Side-chain swaps in a nanobody against Ureaplasma HPr

The target was an HPr family phosphocarrier protein from Ureaplasma: MVRRKYIIKAKVEDFIKCISSLVNQTCDFSSSIKVHANNMKADGKSIINIMALGIVENTAVEFVANGDDEHEAIQRIHEILERYEVI

The starting binder was this nanobody, numbered sequentially along its chain: QVQLQESGGGLVQAGGSLRLSCAASGSVTNIDDMDWDRQAPGKQRELVATISEYGSPYYADSVKGRFTISRDNAKNTVYLQMNSLKPEDTAVYYCNADIRIGRGLYQSYWGQGTQVTVSS

Here is the predicted structure of the unmutated complex.
Amino acid sequence: MVRRKYIIKAKVEDFIKCISSLVNQTCDFSSSIKVHANNMKADGKSIINIMALGIVENTAVEFVANGDDEHEAIQRIHEILERYEVI
Amino acid sequence: QVQLQESGGGLVQAGGSLRLSCAASGSVTNIDDMDWDRQAPGKQRELVATISEYGSPYYADSVKGRFTISRDNAKNTVYLQMNSLKPEDTAVYYCNADIRIGRGLYQSYWGQGTQVTVSS
């Protein structure tokens, strides 16, 4: 299990653009992915559940990967967040 | 409303053992994962151990082989057996439980913490 924390530095409109790319890539990993924010936890392979977390600018977000490819999954999530400039 | 209450903390000498308990009460249905985190003075909170609703445990590398997480789903209680304690294990230990509020969506609750102090 690997955990990584971020503060979202983008407006919600820009973070929403990131979510579909994030989920498309997390679905390629065998690891379970969870997203923690606002005292809630969502399946990181579900766009609808991630949107339900209510992530906005300056929200603290934690990604948790658990499985055989957990390190690769966390690294890919980091790269996507950087590419969309949401962190 | 869900409340988590930790117990079992205290002062122990290095090499000793403690058993932490955390009971969930209130509107407790559909508990998913239960966790133990800890926070030492001047450090960020870190995961110690987690256990799934099916009893599958996970441990941080720093505690593997020394700590054992378990749960009693009938009592909505999670336990942390801490053996071979080191001064580095000194921290406030926090219980967390995730309550399922939808398919793939959970509300997290935290306890107030229990102090563990390991003297040399």

Every structure and outcome here was computed, so each verdict is a prediction and none is a laboratory measurement.

With the swap R103P in the binder's CDR3 loop, the complex was predicted to be about as stable as before. Arg103 had made a hydrogen bond to the target's Asn49 through its backbone, and proline kept that bond. The long, charged side chain therefore seemed to contribute little. The starting design remained the current lead.

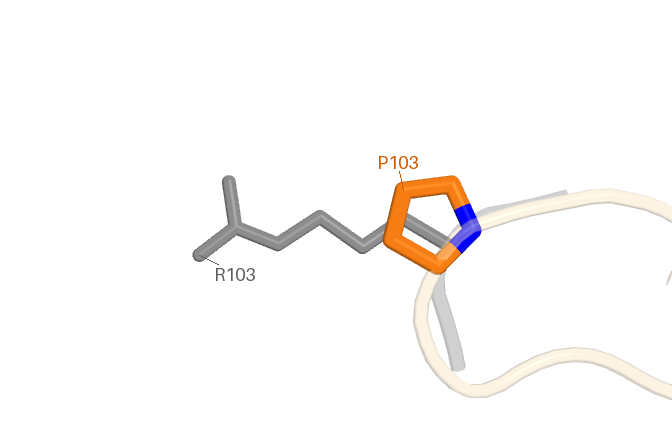
The R103P swap, with no target residue near enough to draw; in the close-ups the old side chain is gray, the new one orange and the target's residues blue. Dashes in these pictures mark polar contacts in a single prediction; the discussion ignores those that don't recur across predictions.

The L105F, S108A mutant's predicted affinity for the target fell sharply. In CDR3, Leu105 had rested against the target's Ala42 and Ala52, while Ser108 had lain against the target's Asn39 and formed a hydrogen bond with it, backbone to backbone. The mutant could not be placed reliably on the target. A rigid ring may have fitted poorly beside the alanines, but the two swaps could not be judged separately, and neither was kept.

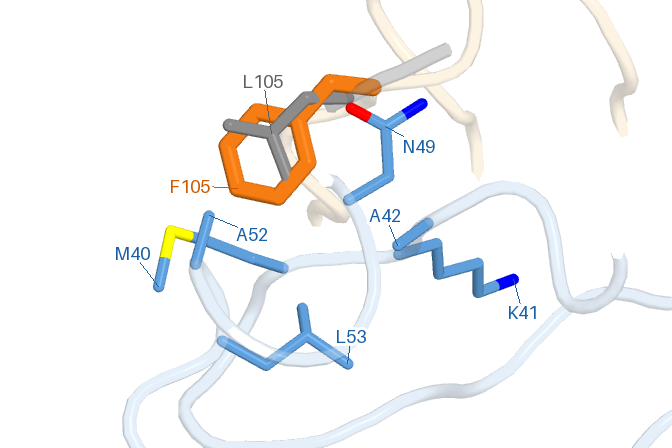
L105F beside the target's Met40, Lys41, Ala42, Asn49, Ala52 and Leu53.

Introduced together, L105M and Y106D were a neutral change for predicted binding. Methionine, flexible and hydrophobic, kept leucine's contacts with Ala42 and Ala52 and also reached the target's Met40 and Asn49. Asp106 preserved the main-chain hydrogen bond to the target's Lys41 but no longer leaned on that residue as tyrosine had, and the binder's Thr50 lost touch with the target's Met1. Gains and losses may have cancelled, and the current lead stood.

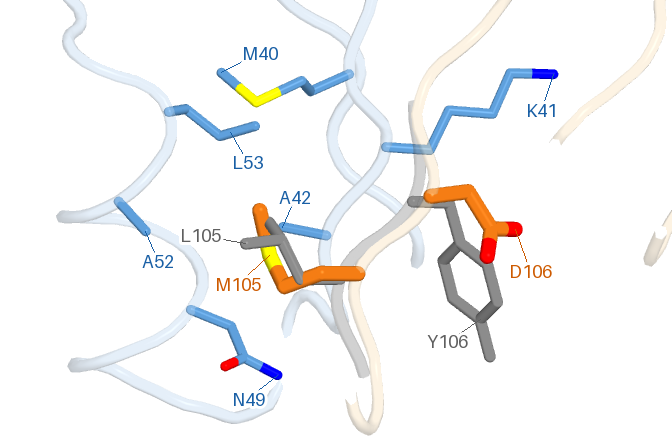
L105M and Y106D with the target's Met40, Lys41, Ala42, Asn49, Ala52 and Leu53.

Once the binder acquired Y58K in CDR2, the modelled complex was less stable. Tyr58 had lain against the target's Met1 and Asn66, hydrogen bonding to the backbone of Met1 and to Asn66. Lysine only grazed them. The binder's Leu47 picked up a contact with Met1, while Ser108 fitted less closely against Asn39. A slender, charged chain was probably a poor substitute for a broad ring next to methionine, and the swap was dropped.

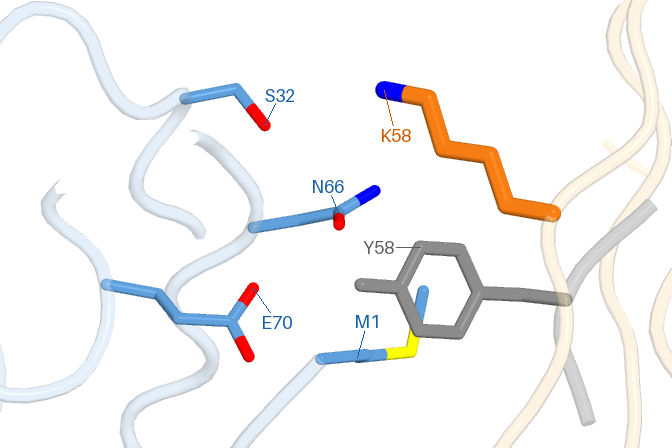
Y58K near the target's Met1, Ser32, Asn66 and Glu70.

The L105T, S108Y mutant's computed affinity decreased greatly, and no dependable binding arrangement emerged. Threonine put a shorter, more polar side chain where leucine had covered Ala42 and Ala52, and tyrosine put a large ring where a small serine had sat against Asn39. Either could have upset the fit, and both were discarded.

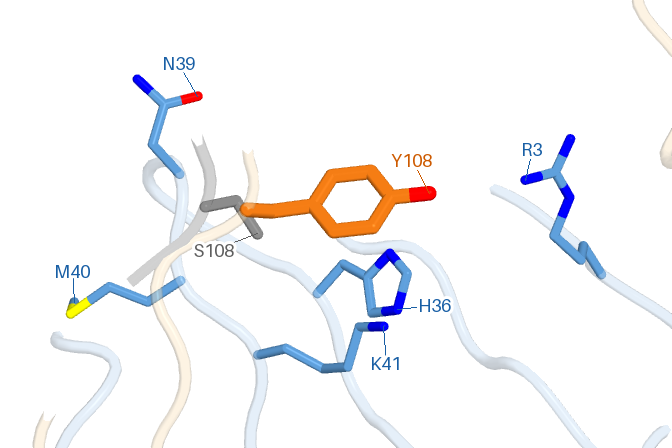
S108Y among the target's Arg3, His36, Asn39, Met40 and Lys41.

On its own, Y106L was a setback for predicted binding. Tyr106 had both bonded to the backbone of the target's Lys41 and nestled against that residue, whereas the leucine mutant had no trustworthy position on the target. Loss of the ring was not a full explanation, since aspartate had been tolerated here alongside L105M. The current lead kept its tyrosine.

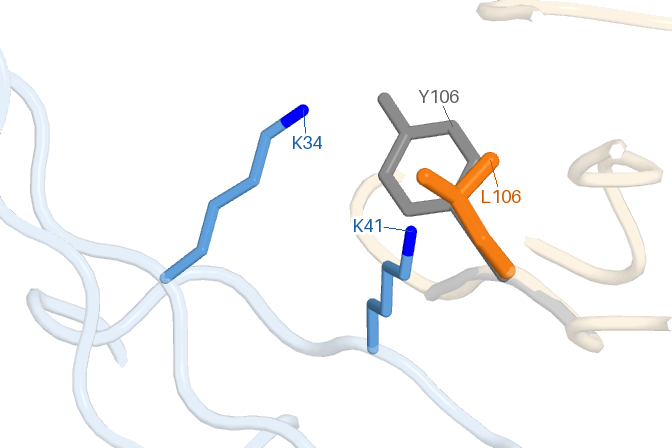
Y106L with the target's Lys34 and Lys41.

When the binder took on D98F in CDR3, the complex was predicted to be more stable. Asp98 had touched the target's Lys41 and formed a salt bridge with it. Phenylalanine stayed against Lys41 and also reached the target's His36, while the binder's Asp32 took up a salt bridge to the lysine. Gly104 lost its backbone hydrogen bond to Asn49. Lysine has a hydrocarbon stem and a charged tip, so the gain plausibly came from covering the stem and the nearby histidine with a ring while another acid met the charge. This mutant became the current lead.

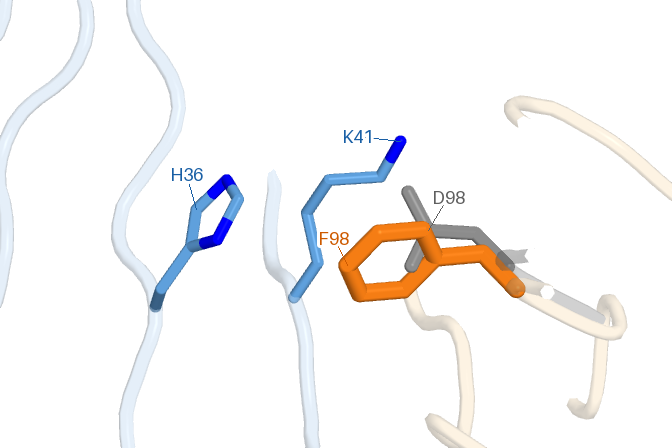
D98F next to the target's His36 and Lys41.

The D33K mutant's modelled affinity dropped steeply. In the current lead, Asp33 of CDR1 also formed a salt bridge with the target's Lys41. The swap removed that attraction and brought a positive charge toward another, which probably explained why no convincing complex was found. Aspartate was retained.

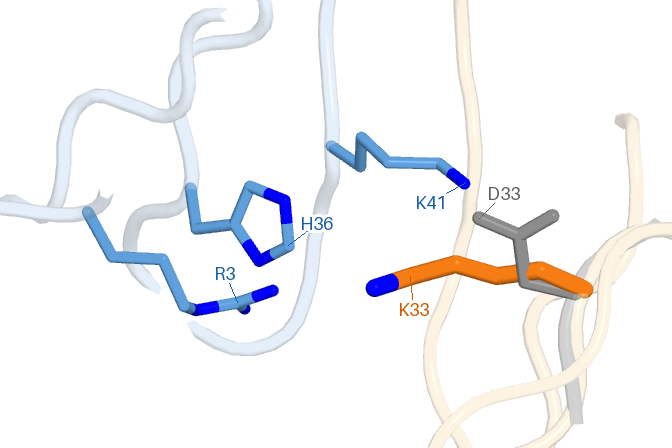
D33K, laid onto the earlier design's pose, with the target's Arg3, His36 and Lys41.

Introduced into the current lead, Y58W made little difference to predicted binding. In this design Tyr58 simply rested on the target's Met1, and tryptophan did the same. Set beside the earlier lysine result, this suggested that an aromatic face suited the methionine and that a larger one added nothing. Tyrosine stayed.

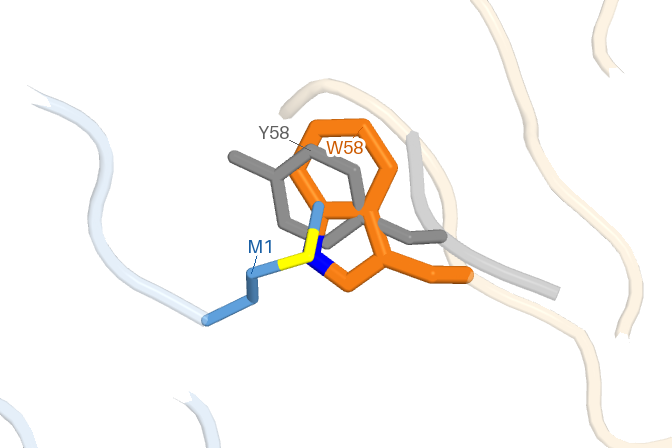
Y58W against the target's Met1.

With both Y58K and Y106F, the computed complex was far less stable, and its arrangement was uncertain. Lysine removed the ring that had covered the target's Met1, and phenylalanine removed the hydroxyl from the tyrosine beside the target's Lys41. Y58K had already been unfavorable alone in the starting design, but the share due to Y106F could not be determined. Neither was carried forward.

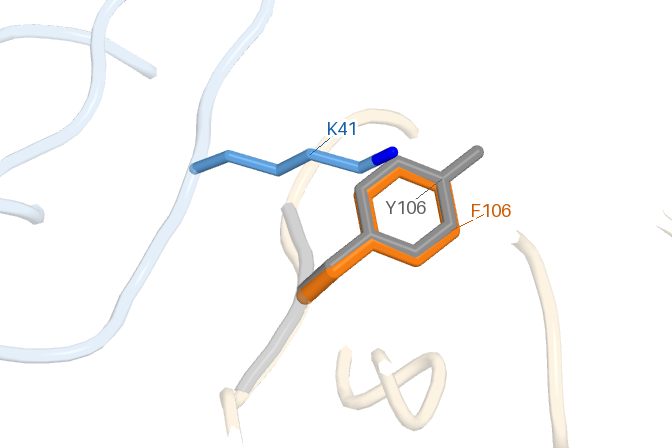
Y106F beside the target's Lys41.

The L105W mutant's predicted affinity decreased sharply. Leucine's contact with the target's Ala42 and Ala52 gave way to a model with no settled binding position. Because this swap came alone, it showed that a change at position 105 was enough to disrupt the modelled interface. The bulky, rigid indole probably could not fit where leucine and methionine had, and it was rejected.

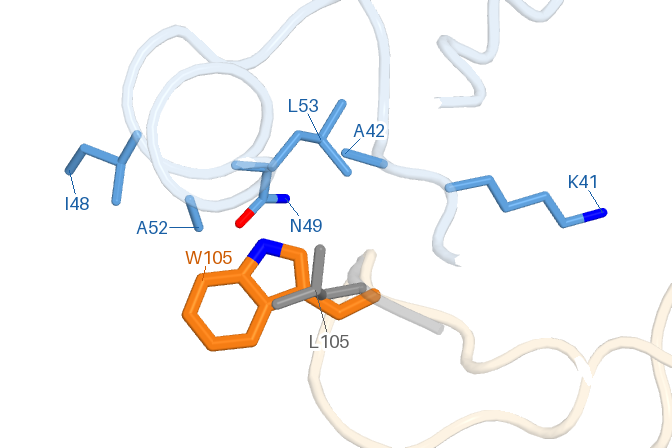
L105W among the target's Lys41, Ala42, Ile48, Asn49, Ala52 and Leu53.

Placed in the same lead, L105V was a major setback for predicted binding, and this mutant could not be docked with confidence either. Valine is hydrophobic like leucine, but it is shorter and branches right next to the backbone, as threonine does. It may have failed to reach across Ala42 and Ala52, which implied that shape mattered here as well as hydrophobicity. Leucine remained.

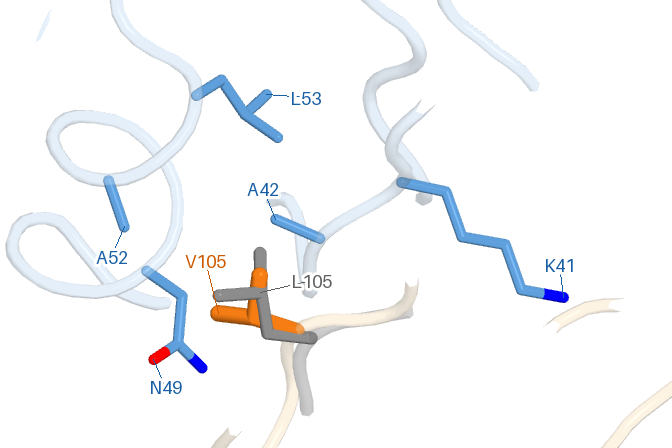
L105V with the target's Lys41, Ala42, Asn49, Ala52 and Leu53.

After the binder acquired E53H and G102I, the complex was predicted to be more stable. Position 53 in CDR2 made no lasting contact with the target as either glutamate or histidine. Gly102 in CDR3 had made none either, and isoleucine merely brushed the target's Asn49. These contacts did not explain the gain. A stiffer loop or the loss of a negative charge might have helped, but neither swap was tested alone. Both were carried forward with D98F as the current lead.

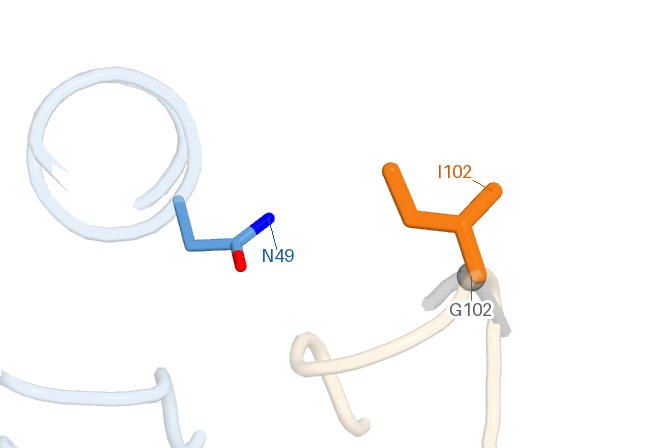
G102I near the target's Asn49.

The F98D mutant's computed affinity decreased. Restoring aspartate brought back its salt bridge with the target's Lys41 but gave up the contact with His36. The surrounding polar network also shifted. The binder's Asp32 and Asp33 let go of Lys41, Asp33 paired with the target's Lys34, and the binder's Asp35 and Asn96 engaged Lys41 instead. The framework residue Trp110 lost its hydrogen bond to the target's Asn39. The new polar contacts apparently did not make up for what was lost with the ring, so Phe98 stayed.

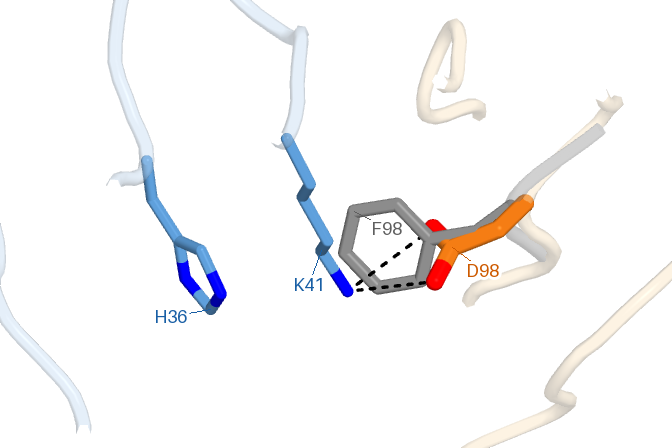
F98D beside the target's His36 and Lys41.

Introduced as a pair, F98D and R103P were also a setback for predicted binding. Asp98 again traded the His36 contact for a salt bridge with Lys41, and the polar network rearranged in the same way. Pro103 made a backbone hydrogen bond to the target's Asn49, which arginine only skimmed in this lead. Since F98D alone had fared similarly, it was the likely cause, and proline offered no evident rescue. The current lead was unchanged.

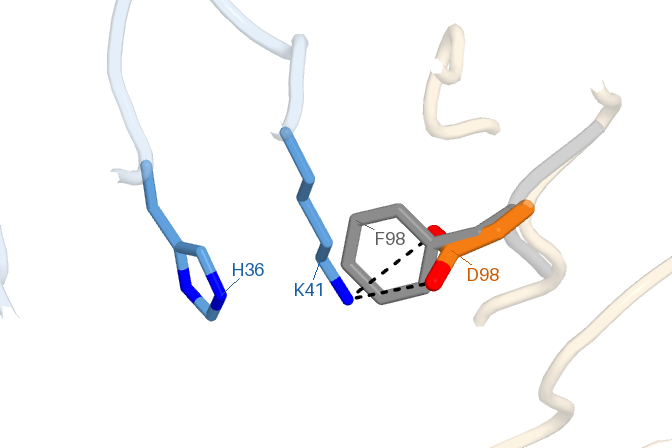
F98D, from the mutant also carrying R103P, with the target's His36 and Lys41.

With F98V and L105Y in the binder, the modelled complex was much less stable and had no well-defined geometry. Valine shrank the side chain that had spanned the target's His36 and Lys41, while tyrosine placed a ring where leucine had met Ala42 and Ala52. The result agreed with the other aromatic swaps at position 105, although valine's part was unresolved. Both were set aside.

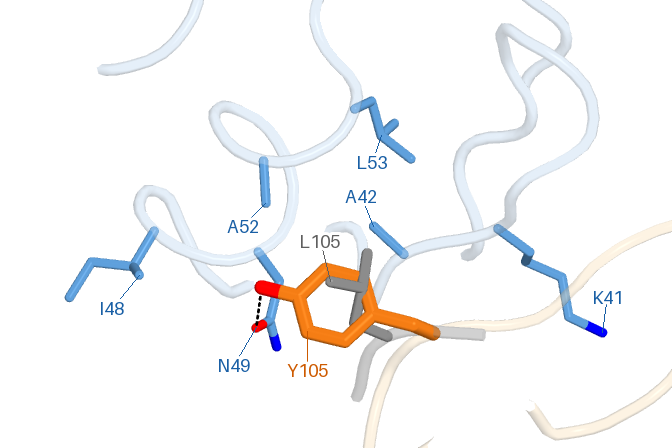
L105Y among the target's Lys41, Ala42, Ile48, Asn49, Ala52 and Leu53.

The Y54G mutant's predicted affinity was maintained. Neither tyrosine nor glycine at this CDR2 position held a persistent contact with the target, which probably explained why a whole ring could be removed with so little effect. The swap was not adopted.

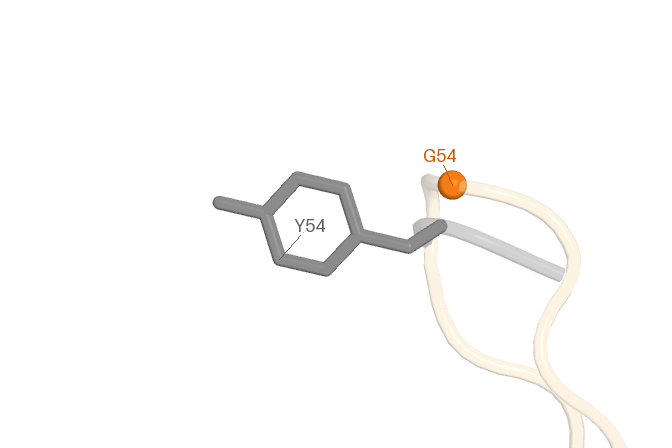
Y54G, with no target residue close enough to be drawn.

Introduced into CDR1, N30F was a neutral change for computed binding. Asn30 had not engaged the target in any sustained way, and phenylalanine did not either. Unlike the ring at position 98, this one apparently had no target surface to cover, and the current lead kept asparagine.

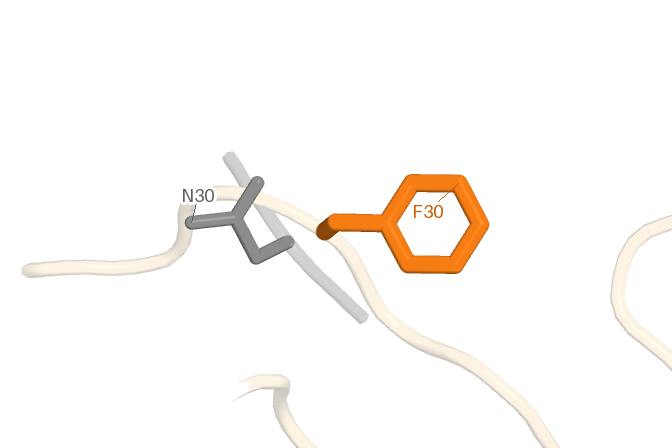
N30F, with no target residue near enough to appear.

When the binder acquired G104D in CDR3, the complex was predicted to be far less stable. Gly104 had shared a main-chain hydrogen bond with the target's Asp43. Aspartate kept the bond but pressed its side chain against Asp43, bringing two negative charges together. Repulsion was the likely cause, perhaps compounded by the loss of glycine's backbone freedom. The swap was not kept.

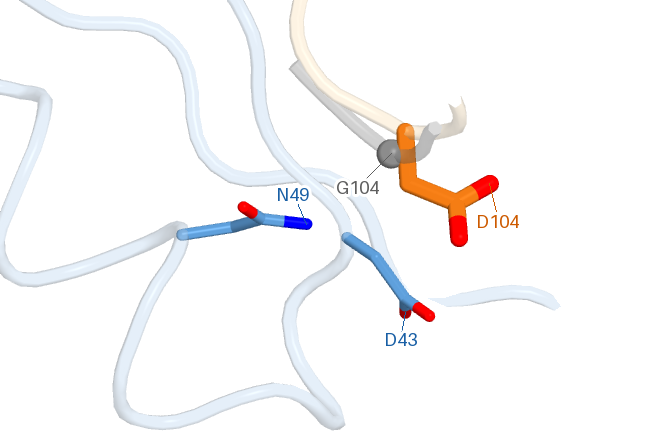
G104D next to the target's Asp43 and Asn49.

The best design overall carried E53H, D98F and G102I. It was predicted to bind far better than the starting nanobody, although confidence in its modelled interface was only moderate.

Its sequence was: QVQLQESGGGLVQAGGSLRLSCAASGSVTNIDDMDWDRQAPGKQRELVATISHYGSPYYADSVKGRFTISRDNAKNTVYLQMNSLKPEDTAVYYCNAFIRIIRGLYQSYWGQGTQVTVSS

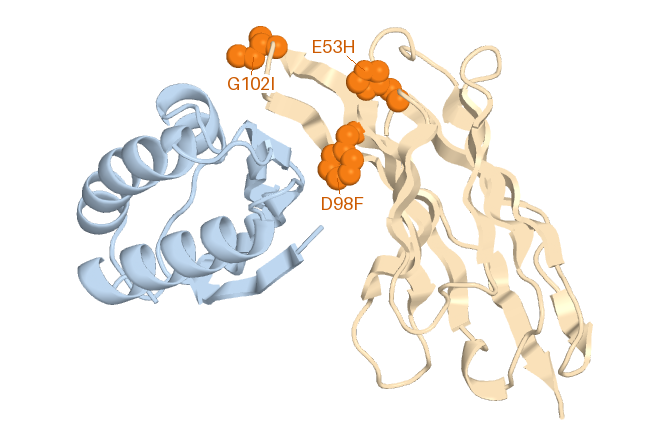
The whole final complex, with the target pale blue, the binder pale orange and the side chains that differ from the start shown as orange spheres.

Taken together, the predictions favored a binder whose CDR3 ran along the target from Asn39 to Asp43, held by backbone hydrogen bonds involving Gly104, Tyr106, Gln107 and Ser108. The target's Lys41 was central. It was best served by an aromatic ring at binder position 98 that also reached His36, with Tyr106 alongside and the acids Asp32 and Asp33 meeting its charge. The target's Ala42 and Ala52 favored a medium-sized, flexible hydrophobic side chain at position 105, namely leucine or possibly methionine. The target's Met1 favored tyrosine or tryptophan at position 58. His53 and Ile102 helped as a pair for reasons that remained unclear, while positions 30, 54 and 103 tolerated the swaps tried.

The predictions argued against rings or short, branched side chains at position 105, lysine at 58, leucine at 106 and a return to aspartate at 98. They also strongly disfavored like charges facing each other, whether lysine at binder position 33 near the target's Lys41 or aspartate in place of Gly104 beside the target's Asp43.